# Reading a Binder Interface on a DUF3396 Domain-Containing Protein

The target is a DUF3396 domain-containing protein from Acinetobacter, and the binder is a 70-residue minibinder.

Target sequence: MYFKTEEEYKFWAEQQEQGAIGGGLFAKGGPEDYVGAIPAIRAVLYFKEGFSDDMREAIAQCFDDYQTYAKDHLTWLWQDEPPKGERENIAYSDAKPIRESLKNYSPMKAFYFLYISGKEKFATGAWEFAVGGVSKWRCEMGIYQSCLTFSMPIEWVEENTKIFIELFIKFANRLKAKHGYAGYA

Starting binder: MSEKERKFKLADKMVEEVAKHLNEEQRKELYEGAEEAKKKNAIGNILEWEYDDDDDDVKIKPGKGKKLKN

The two are predicted to dock like this:
Amino acid sequence: MYFKTEEEYKFWAEQQEQGAIGGGLFAKGGPEDYVGAIPAIRAVLYFKEGFSDDMREAIAQCFDDYQTYAKDHLTWLWQDEPPKGERENIAYSDAKPIRESLKNYSPMKAFYFLYISGKEKFATGAWEFAVGGVSKWRCEMGIYQSCLTFSMPIEWVEENTKIFIELFIKFANRLKAKHGYAGYA
Amino acid sequence: MSEKERKFKLADKMVEEVAKHLNEEQRKELYEGAEEAKKKNAIGNILEWEYDDDDDDVKIKPGKGKKLKN
């Protein structure tokens, strides 16, 4: 989905900058409501193992570093197929540390965590951290790769370019990322 | 300053920060890729990362038209 007019683009970009909308709208509003022009710098890192204790600790360390800059902006956590008794949607202030949540996923179970910065639980915002880990069996088959994604507002990256690049390189090194990219979302 | 100029200005800053981690050959490739992106007015991916399991070394390369999907 894309914007048909400059005014439409500016309106949705302002809403996203203020955290009023985000990726969650696609679950409710469908593809036709997608805000395609997201004013954020995004990094995507593909890595092999999502199941090992060492890699899950690496993931937690990446989120720890990201949270240093994002914690006052994050609002909601989305957990795909959460284990026993846990909710799929959790206010960020009530969420357990990702390190603890990962302990509830066996190596045979894939996981996906999405942290967003919108006001409502379906509004993504420009601060986003997402990580999906493939199960051990799928990784051994060579068919699937695990993925970590993080983003910051463009204006923030303009003022903190060194930090963004250092995180990108640091995360890629920790994950032994096979492929990755960074740029405008 | 136009929105396009602003976007390429940030891209240049990101390239300069990455260049600090690269050797001479890698920097040359990075800068050439950045200039090609400007010529084609292509702003999407600014940096690409590749890692060789056997070297245990990190290599950052310019985008080459091969962009990781999503």

Every structure described here is a computer model, and every verdict on binding is computed from such models; nothing has been measured.

## Helix 1 and the loop after strand 1

Problem: Two edits go into the starting binder together. One is E to K at position 17, in helix 1. The other is Y to W at position 51, in the loop after strand 1. What happens to predicted binding?

Solution: The pair is predicted to be strongly deleterious, so the starting binder remains the best design so far. In that design, E17 lies against T161, K162 and I165 on a helix of the target, and the backbone of Y51 hydrogen-bonds with the backbone of the target's K178. The edited complex has no reliably modelled arrangement, so its new contacts can't be read. A likely problem is charge: K17 would bring a second positive group towards the target's K162. The part played by W51 remains unknown.

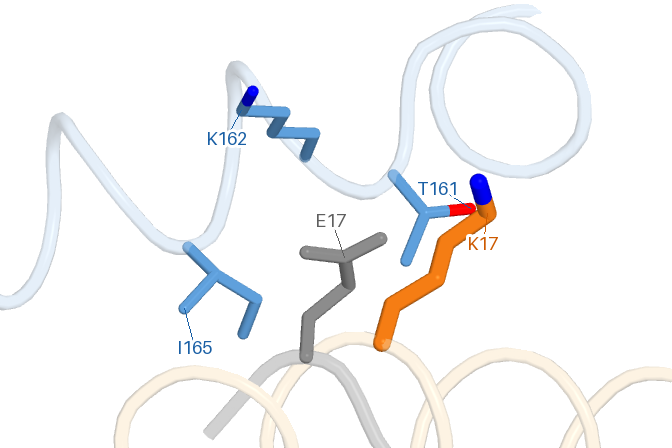
Close-up of E to K at position 17, the variant laid onto the earlier design's pose, with the old side chain gray, the new one orange and target residues T161, K162 and I165 blue. Here and below, any dashes link polar atoms that lie close in one sampled model; the text follows the consensus of the predictions, so the two can differ.

Problem: The next step returns to position 17 with a milder edit, E to Q, which keeps a similar size but removes the charge. With it comes I to L at position 60, in strand 2. Does this pair help, hurt or make no difference?

Solution: It is predicted to be deleterious, and neither edit is kept. The contacts hardly explain why. Q17 still touches T161, K162 and I165, and L60 still rests on the target's I169, as I60 did. Elsewhere, the binder's E3 now sits near the target's E8, a pairing of like charges, while L47 gains contact with A182. One possible reading is that a negative charge at position 17 is useful beside K162, but the two edits aren't separated here.

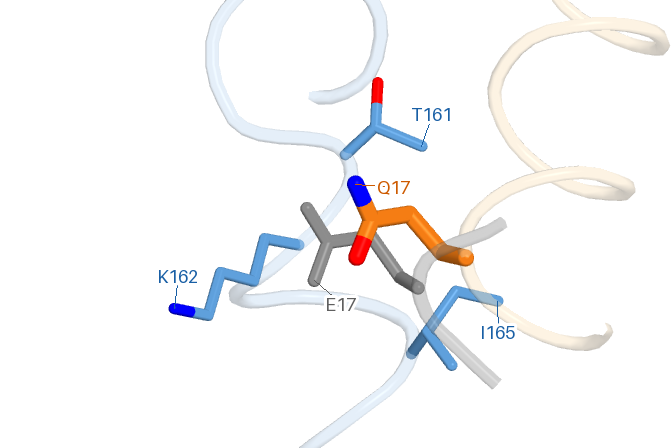
Close-up of E to Q at position 17, with target residues T161, K162 and I165.

Problem: Now V becomes A at position 18, in helix 1, and E becomes Y at position 50, in the loop after strand 1. One side chain shrinks and the other turns from an acid into an aromatic. How does the design fare?

Solution: This step is predicted to be beneficial, and both edits are carried forward in the best design so far. The smaller A18 gives up most of V18's contact with the target's I165. At the other site, E50 only grazed K178 and H179, whereas Y50 lies against H179. The aromatic ring probably offers that histidine a better surface than the acid did, though the gain belongs to the pair and can't be assigned to Y50 alone.

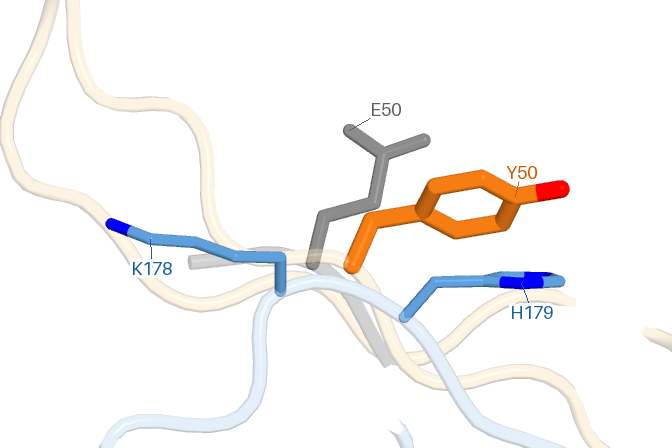
Close-up of E to Y at position 50, with target residues K178 and H179.

## Strand 1 against the target's helix and strand

Problem: Attention moves to W to R at position 49, in strand 1, which trades a large aromatic for a long, charged side chain. It is combined with G to A at position 33, in helix 2. What is the predicted effect?

Solution: The combination is predicted to be deleterious, and W49 and G33 stay. W49 covers a wide patch of the target: F168, I169, A172, N173, A177, H179 and G180. Its side chain also hydrogen-bonds to the backbone of A177. R49 keeps only F168, A172 and G180, along with the backbone pairing to G180. Losing so much contact around a large nonpolar ring is a plausible cause. Position 33 has no steady target contact before or after, though that doesn't prove its edit harmless.

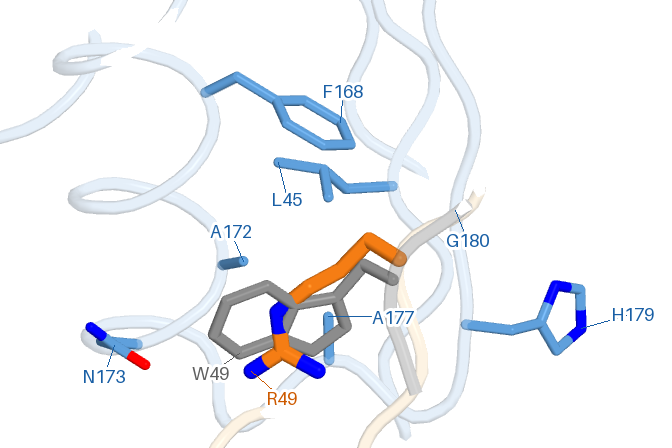
Close-up of W to R at position 49, with target residues L45, F168, A172, N173, A177, H179 and G180.

Problem: The same W to R edit at position 49 is tried again, this time with E to V at its neighbour, position 48, also in strand 1. Does the new partner change the verdict?

Solution: It does: the pair is predicted to be beneficial, and both edits join the best design so far. The binder shifts on the target, and the two positions exchange roles. E48 had only grazed H179, G180 and Y181, but V48 now rests on F168, A172 and G180 and takes over the backbone pairing with G180. R49 hydrogen-bonds to H179. L47 also meets Y181, and Y50 reaches K176 and pairs with the backbone of A177. In exchange, K7 loses contact with F11 and W12 and its backbone hydrogen bond to Y184. A nonpolar V probably suits the surface around F168 and A172 better than a charged E. The R edit fared poorly without V48, so the two are best read as a unit.

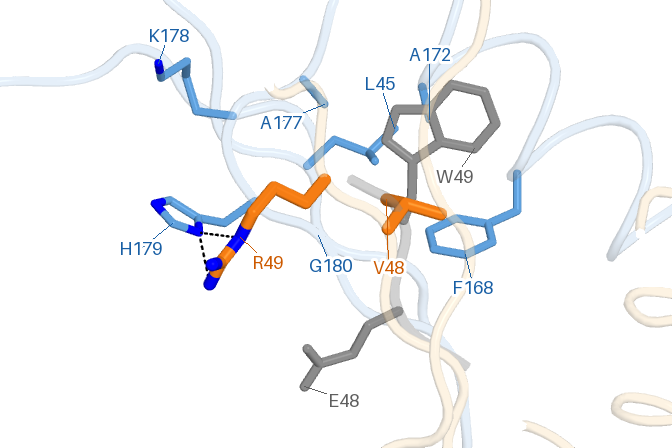
Close-up of W to R at position 49 and E to V at position 48, the old binder laid onto the new pose, with target residues L45, F168, A172, A177, K178, H179 and G180.

## The middle of helix 1

Problem: Two nonpolar positions in helix 1 turn polar: L to N at position 10 and M to E at position 14. Can this part of the interface take the change?

Solution: By the model's estimate it can't; the step is predicted to be strongly deleterious, and L10 and M14 remain. L10 touches I41, V157, E158 and Y184, while M14 sits among I41, T161, F164 and I165. With both edits in place, the model finds no dependable arrangement, so the new contacts are unknown. The simplest inference is that a polar N and a charged E are poor company for this largely nonpolar patch. Which edit does more damage isn't shown.

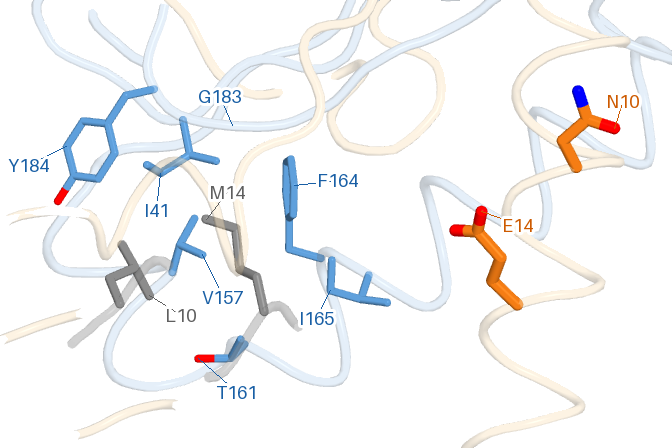
Close-up of M to E at position 14 and L to N at position 10, the variant laid onto the earlier design's pose, with target residues I41, V157, T161, F164, I165, G183 and Y184.

Problem: Position 17 in helix 1 comes up again, now with E to L, a nonpolar replacement. Its partner is D to A at position 56, in the loop before strand 2. What does the model predict?

Solution: The outcome is predicted to be strongly deleterious, and the best design so far is unchanged. L17 still touches T161, K162 and I165, so the local contacts survive. The binder moves, however. K13 loses its hydrogen bond to the backbone of E158, L47 leaves Y181 and V48 leaves F168, while the loop at positions 50 and 51 gains contacts with K178 and K176. Losing the negative charge beside K162 may again matter. D56 has no steady target contact, and neither does A56.

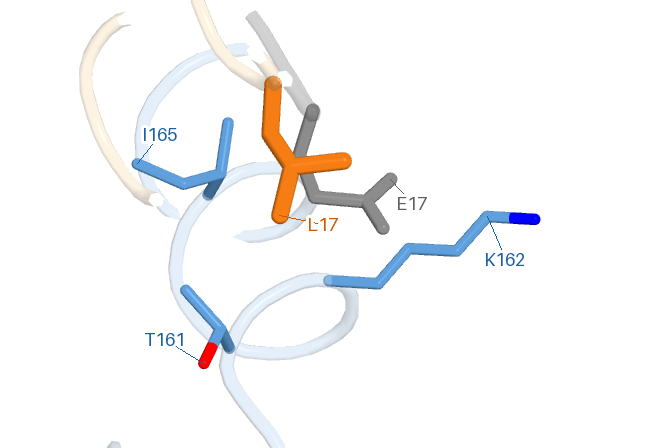
Close-up of E to L at position 17, with target residues T161, K162 and I165.

## The loops flanking strand 1

Problem: This step makes two small changes between nonpolar side chains: I to L at position 43, in the loop leading into strand 1, and V to I at position 58, in the loop leading into strand 2. Do such similar residues behave alike?

Solution: Not quite, since the pair is predicted to be deleterious and is set aside. L43 keeps I43's contact with the target's Y184. I58 still touches A172 and N173, but the backbone hydrogen bond from position 58 to N173 disappears. The extra bulk of I may disturb that bond, although the effect of L43 hasn't been separated out.

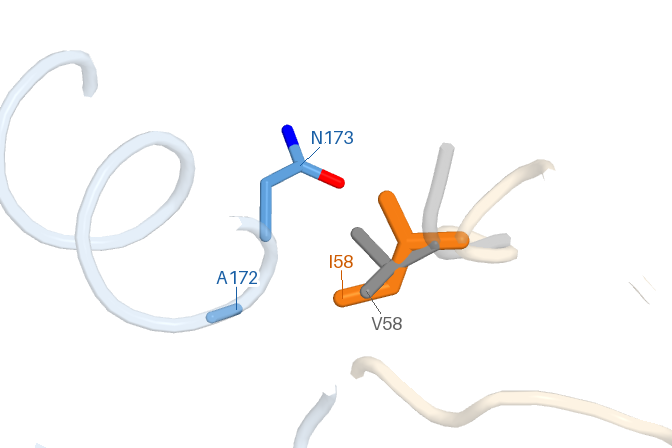
Close-up of V to I at position 58, with target residues A172 and N173.

Problem: Position 43 now changes from I to Q, and N becomes S at position 45, at the start of strand 1. How much does predicted binding move?

Solution: A great deal, and downwards: the step is predicted to be strongly deleterious, so I43 and N45 stay. I43 rests on Y184, but Q43 finds no steady partner. N45 only grazed Y181, A182 and G183, and S45 loses even that. The binder also shifts, costing R6 its packing on E158, V48 its contact with A172 and V58 its backbone hydrogen bond to N173. M14 gains A182. Polar Q is probably a weaker match than nonpolar I for the face of Y184.

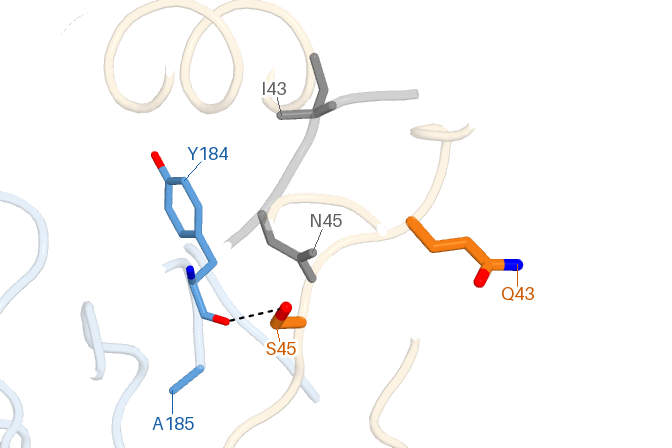
Close-up of N to S at position 45 and I to Q at position 43, the old binder laid onto the new pose, with target residues Y184 and A185.

Problem: V to I at position 58 returns, this time beside Y to S at position 50, the aromatic in the loop after strand 1. Where does this leave the design?

Solution: It leaves the best design so far in place, because the pair is predicted to be strongly deleterious. Y50 rests on K176 and pairs with the backbone of A177. S50 switches to K178, through both a backbone pairing and side-chain contact. I58 loses all steady target contact, including the backbone hydrogen bond to N173, and V48 leaves A172. The small S can't supply the broad aromatic surface of Y, which may be part of the cost.

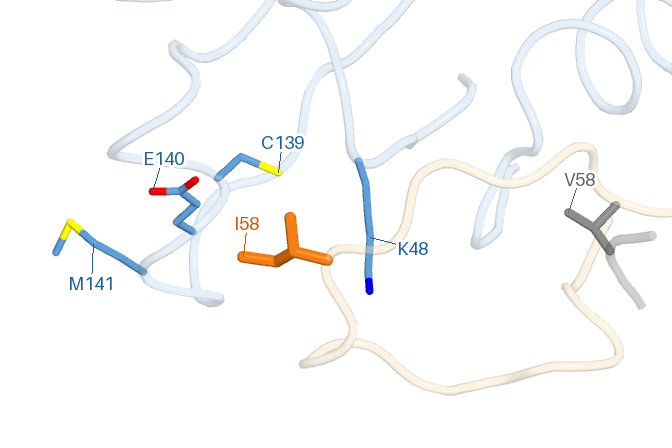
Close-up of V to I at position 58, the old binder laid onto the new pose, with target residues K48, C139, E140 and M141.

## The start of helix 1, with strand 1 and its loops

Problem: R becomes K at position 6, near the start of helix 1, which preserves the positive charge. Meanwhile D becomes Y at position 57, in the loop before strand 2. Is the charge at position 6 enough?

Solution: It doesn't appear to be. The step is predicted to be strongly deleterious, and R6 and D57 are retained. R6 forms salt bridges with E155 and E158 on the target's helix, but K6 merely grazes E158 and Y184. The shorter K may not hold both acids as the larger R does. Position 57 only brushes N173 with either residue, so its share of the loss is unclear.

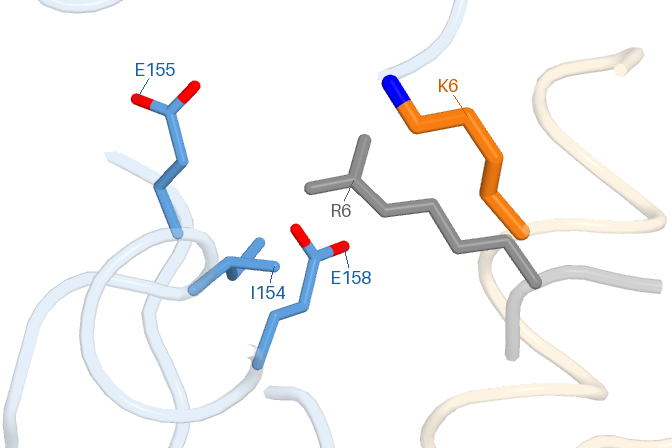
Close-up of R to K at position 6, with target residues I154, E155 and E158.

Problem: At position 48, in strand 1, V gives way to the much larger Y. At position 57, D is replaced again, now by L. Does a bigger side chain in the strand bring a better result?

Solution: No; the combination is predicted to be strongly deleterious, and V48 and D57 stay. Y48 touches more of the target than V48 did, keeping F168, A172 and G180 while adding A177 and H179. The backbone pairing with G180 also survives. Yet V58 loses A172 and its backbone hydrogen bond to N173, and L57 has no steady contact. Y may simply be too large here without disturbing its neighbours, but L57 could also contribute.

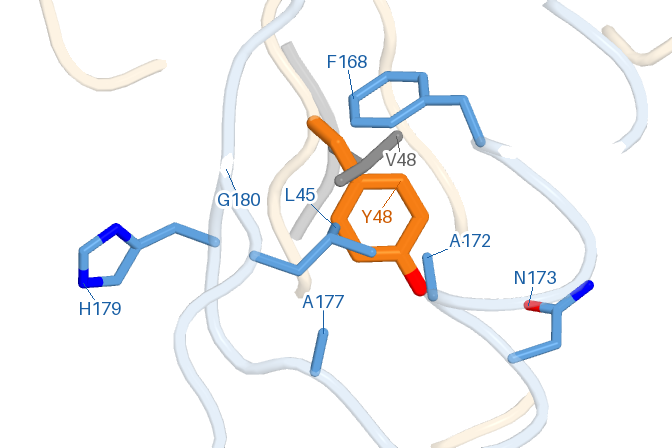
Close-up of V to Y at position 48, with target residues L45, F168, A172, N173, A177, H179 and G180.

Problem: Two adjacent positive residues in helix 1 become neutral: R to N at position 6 and K to Q at position 7. What does the loss of charge do?

Solution: The pair is predicted to be strongly deleterious and goes no further. N6 can't form the salt bridges that R6 makes with E155 and E158, and it only grazes E158 and Y184. Q7 still lies against Y184, as K7 did. The missing salt bridges are the most visible loss, though the edits were made together.

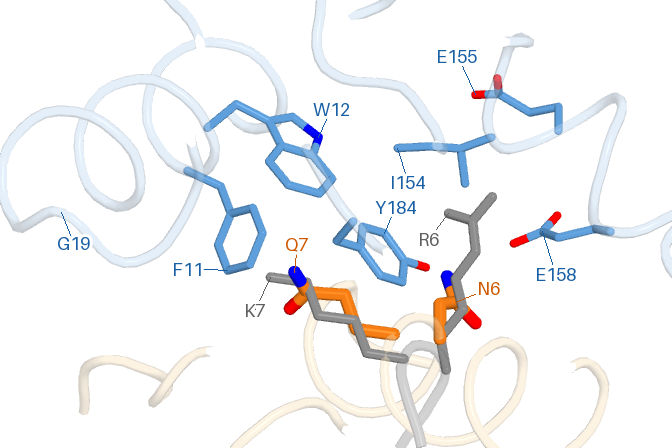
Close-up of R to N at position 6 and K to Q at position 7, with target residues F11, W12, G19, I154, E155, E158 and Y184.

## Helix 1 and strand 1 together

Problem: Further along helix 1, H becomes F at position 21. In helix 2, K becomes E at position 40. What is the forecast?

Solution: This step is predicted to be beneficial, and F21 and E40 enter the best design so far. H21 touched the target's I169; F21 keeps that contact and adds E166. M14 loses its contact with I41. A nonpolar aromatic is a sensible neighbour for I169, which may explain the gain. Position 40 has no steady target contact either way, but its change of charge hasn't been tested separately.

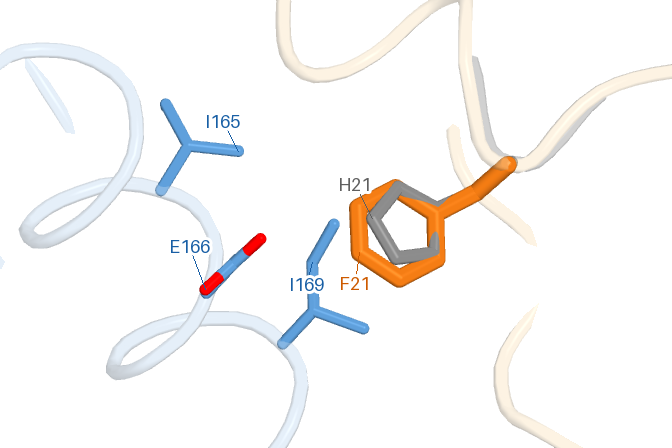
Close-up of H to F at position 21, with target residues I165, E166 and I169.

Problem: In strand 1, I becomes D at position 46, and in the following loop, D becomes Y at position 52. One site gains a negative charge and the other loses one. How is binding affected?

Solution: The edits are predicted to be strongly deleterious together, so neither is adopted. I46 packs against F168 and pairs with the backbone of A182. D46 loses both and meets Y181 instead. D52's salt bridge with K178 gives way to a backbone pairing. The binder also shifts: K7 gains F11, W12 and a backbone hydrogen bond to Y184, while contacts from F21, L47 and V48 are lost. A charged D is probably a poor replacement for I beside F168.

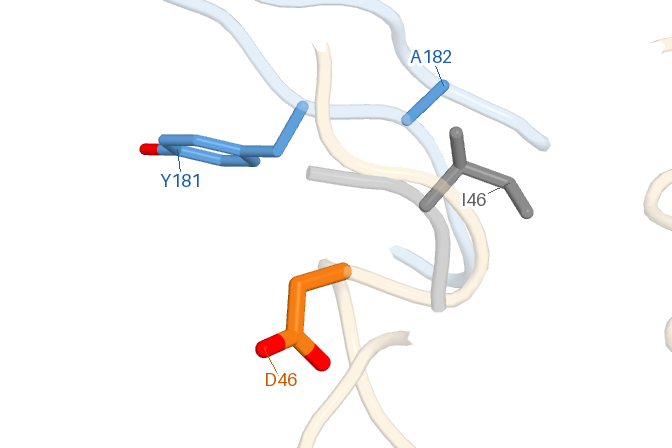
Close-up of I to D at position 46, the old binder laid onto the new pose, with target residues Y181 and A182.

Problem: K becomes Y at position 7 in helix 1, and I becomes L at position 60 in strand 2, an edit seen earlier with a different partner. Can an aromatic near the start of the helix improve matters?

Solution: The model says otherwise: this step is predicted to be strongly deleterious. The result is striking because Y7 gains so much. It touches F11, W12, I154 and Y184, hydrogen-bonds to W12 and makes a backbone hydrogen bond to Y184. L60 keeps I169. But the binder shifts, and I46 loses F168, L47 loses Y181 and V48 loses A172. The new contacts may come at the strand's expense. K7 and I60 remain.

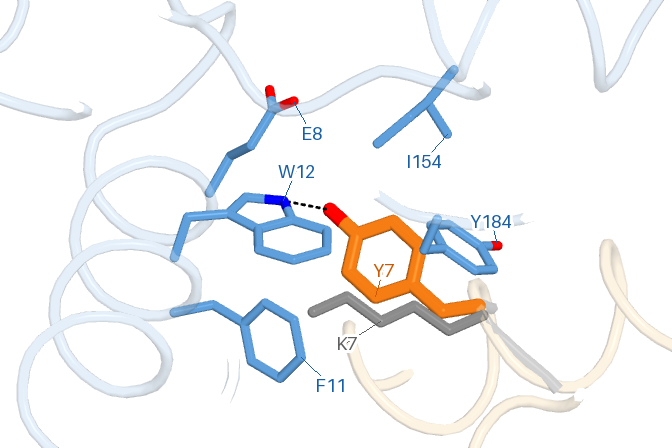
Close-up of K to Y at position 7, the old binder laid onto the new pose, with target residues E8, F11, W12, I154 and Y184.

Problem: Position 7 changes again, from K to R, and E to K returns at position 17. Both edits lie in helix 1. Does the added positive charge suit the target?

Solution: Not in this combination, which is predicted to be strongly deleterious and leaves the best design so far as it was. R7 forms salt bridges with the target's E8 and E158 and reaches F11, W12, I154 and Y184. K17 keeps K162 and I165 but loses T161, and its positive charge again sits beside that of K162. The binder shifts, with F21 leaving E166, I46 leaving F168 and V48 leaving A172. Like charges at position 17 may outweigh the new salt bridges.

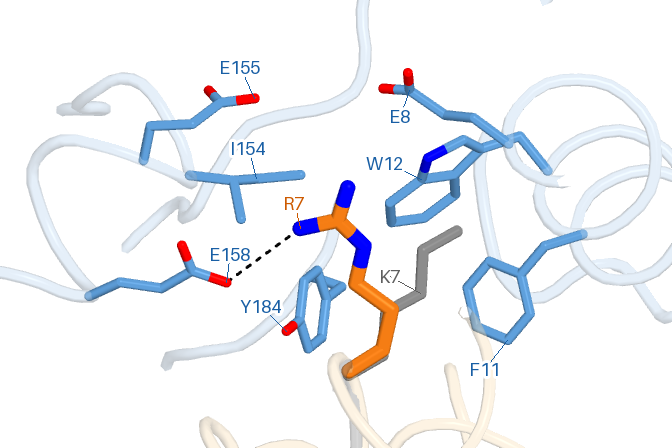
Close-up of K to R at position 7, the old binder laid onto the new pose, with target residues E8, F11, W12, I154, E155, E158 and Y184.

Problem: Two lysines in helix 1 become nonpolar: K to A at position 7 and K to M at position 13. Are those charges needed?

Solution: Together the edits are predicted to be neutral, so the best design so far keeps both lysines. A7 still touches Y184 and adds W12. M13 stays against T161 but loses K13's hydrogen bond to the backbone of E158. E3 now meets F11 and also E8, where like charges face each other, and F21 leaves E166. Small gains and losses may cancel out.

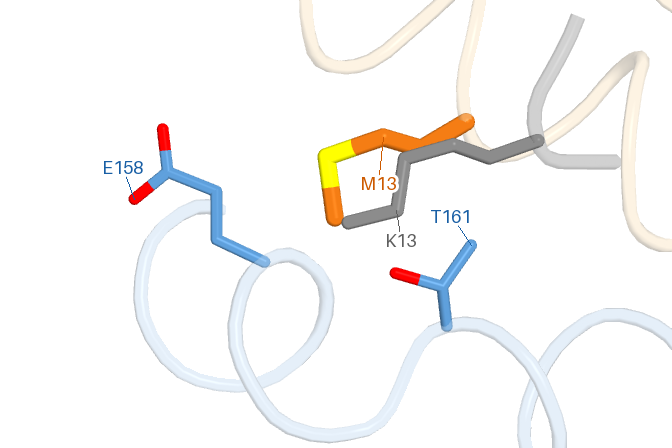
Close-up of K to M at position 13, with target residues E158 and T161.

## The complete interface

The overall best design carries V18A, H21F, K40E, E48V, W49R and E50Y, and its predicted binding is far better than that of the starting binder.

Final binder: MSEKERKFKLADKMVEEAAKFLNEEQRKELYEGAEEAKKENAIGNILVRYYDDDDDDVKIKPGKGKKLKN

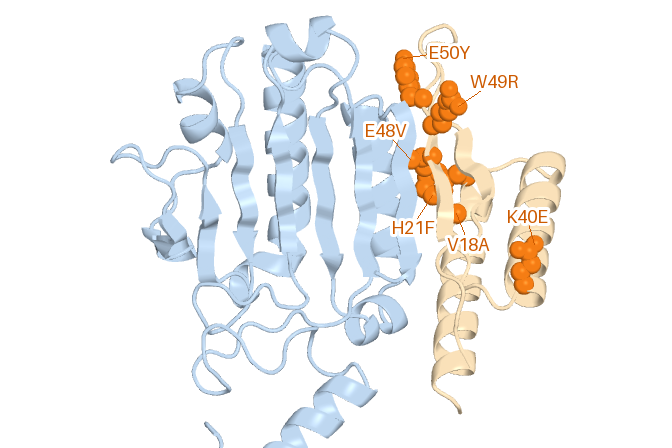
The whole final complex, with the target pale blue, the binder pale orange and the side chains that differ from the start shown as orange spheres.

## What this target wants from a binder

The predictions favor a helix that matches the target's mix of acidic and nonpolar surface. Position 6 wants R, facing E155 and E158; both K and N fared badly there, each alongside another edit. Positions 10 and 14 appear to need nonpolar side chains, and position 21 seems to suit an aromatic near I169. Position 17 is best left as E beside K162, since K, Q and L all lost ground, though never alone. Position 7 tolerates A, at least when paired with M at position 13, while larger Y and R brought new contacts without a predicted gain.

Along strand 1, the model favors I at position 46 and a compact V at position 48, facing F168 and its surroundings. R at position 49 looks useful only alongside that V. In the loops, I at position 43 suits Y184, Y at position 50 suits the stretch from K176 to H179, and D at position 52 can pair with K178. V at position 58 deserves protection: changing it to I cost the backbone hydrogen bond to N173 both times.

What to avoid, then, is positive charge beside K162, polar or charged groups in the nonpolar patches, and bulk that unsettles strand 1. A higher number of contacts is no guarantee either, as Y at positions 7 and 48 suggests. Because the edits came in pairs, these remain working inferences rather than settled rules.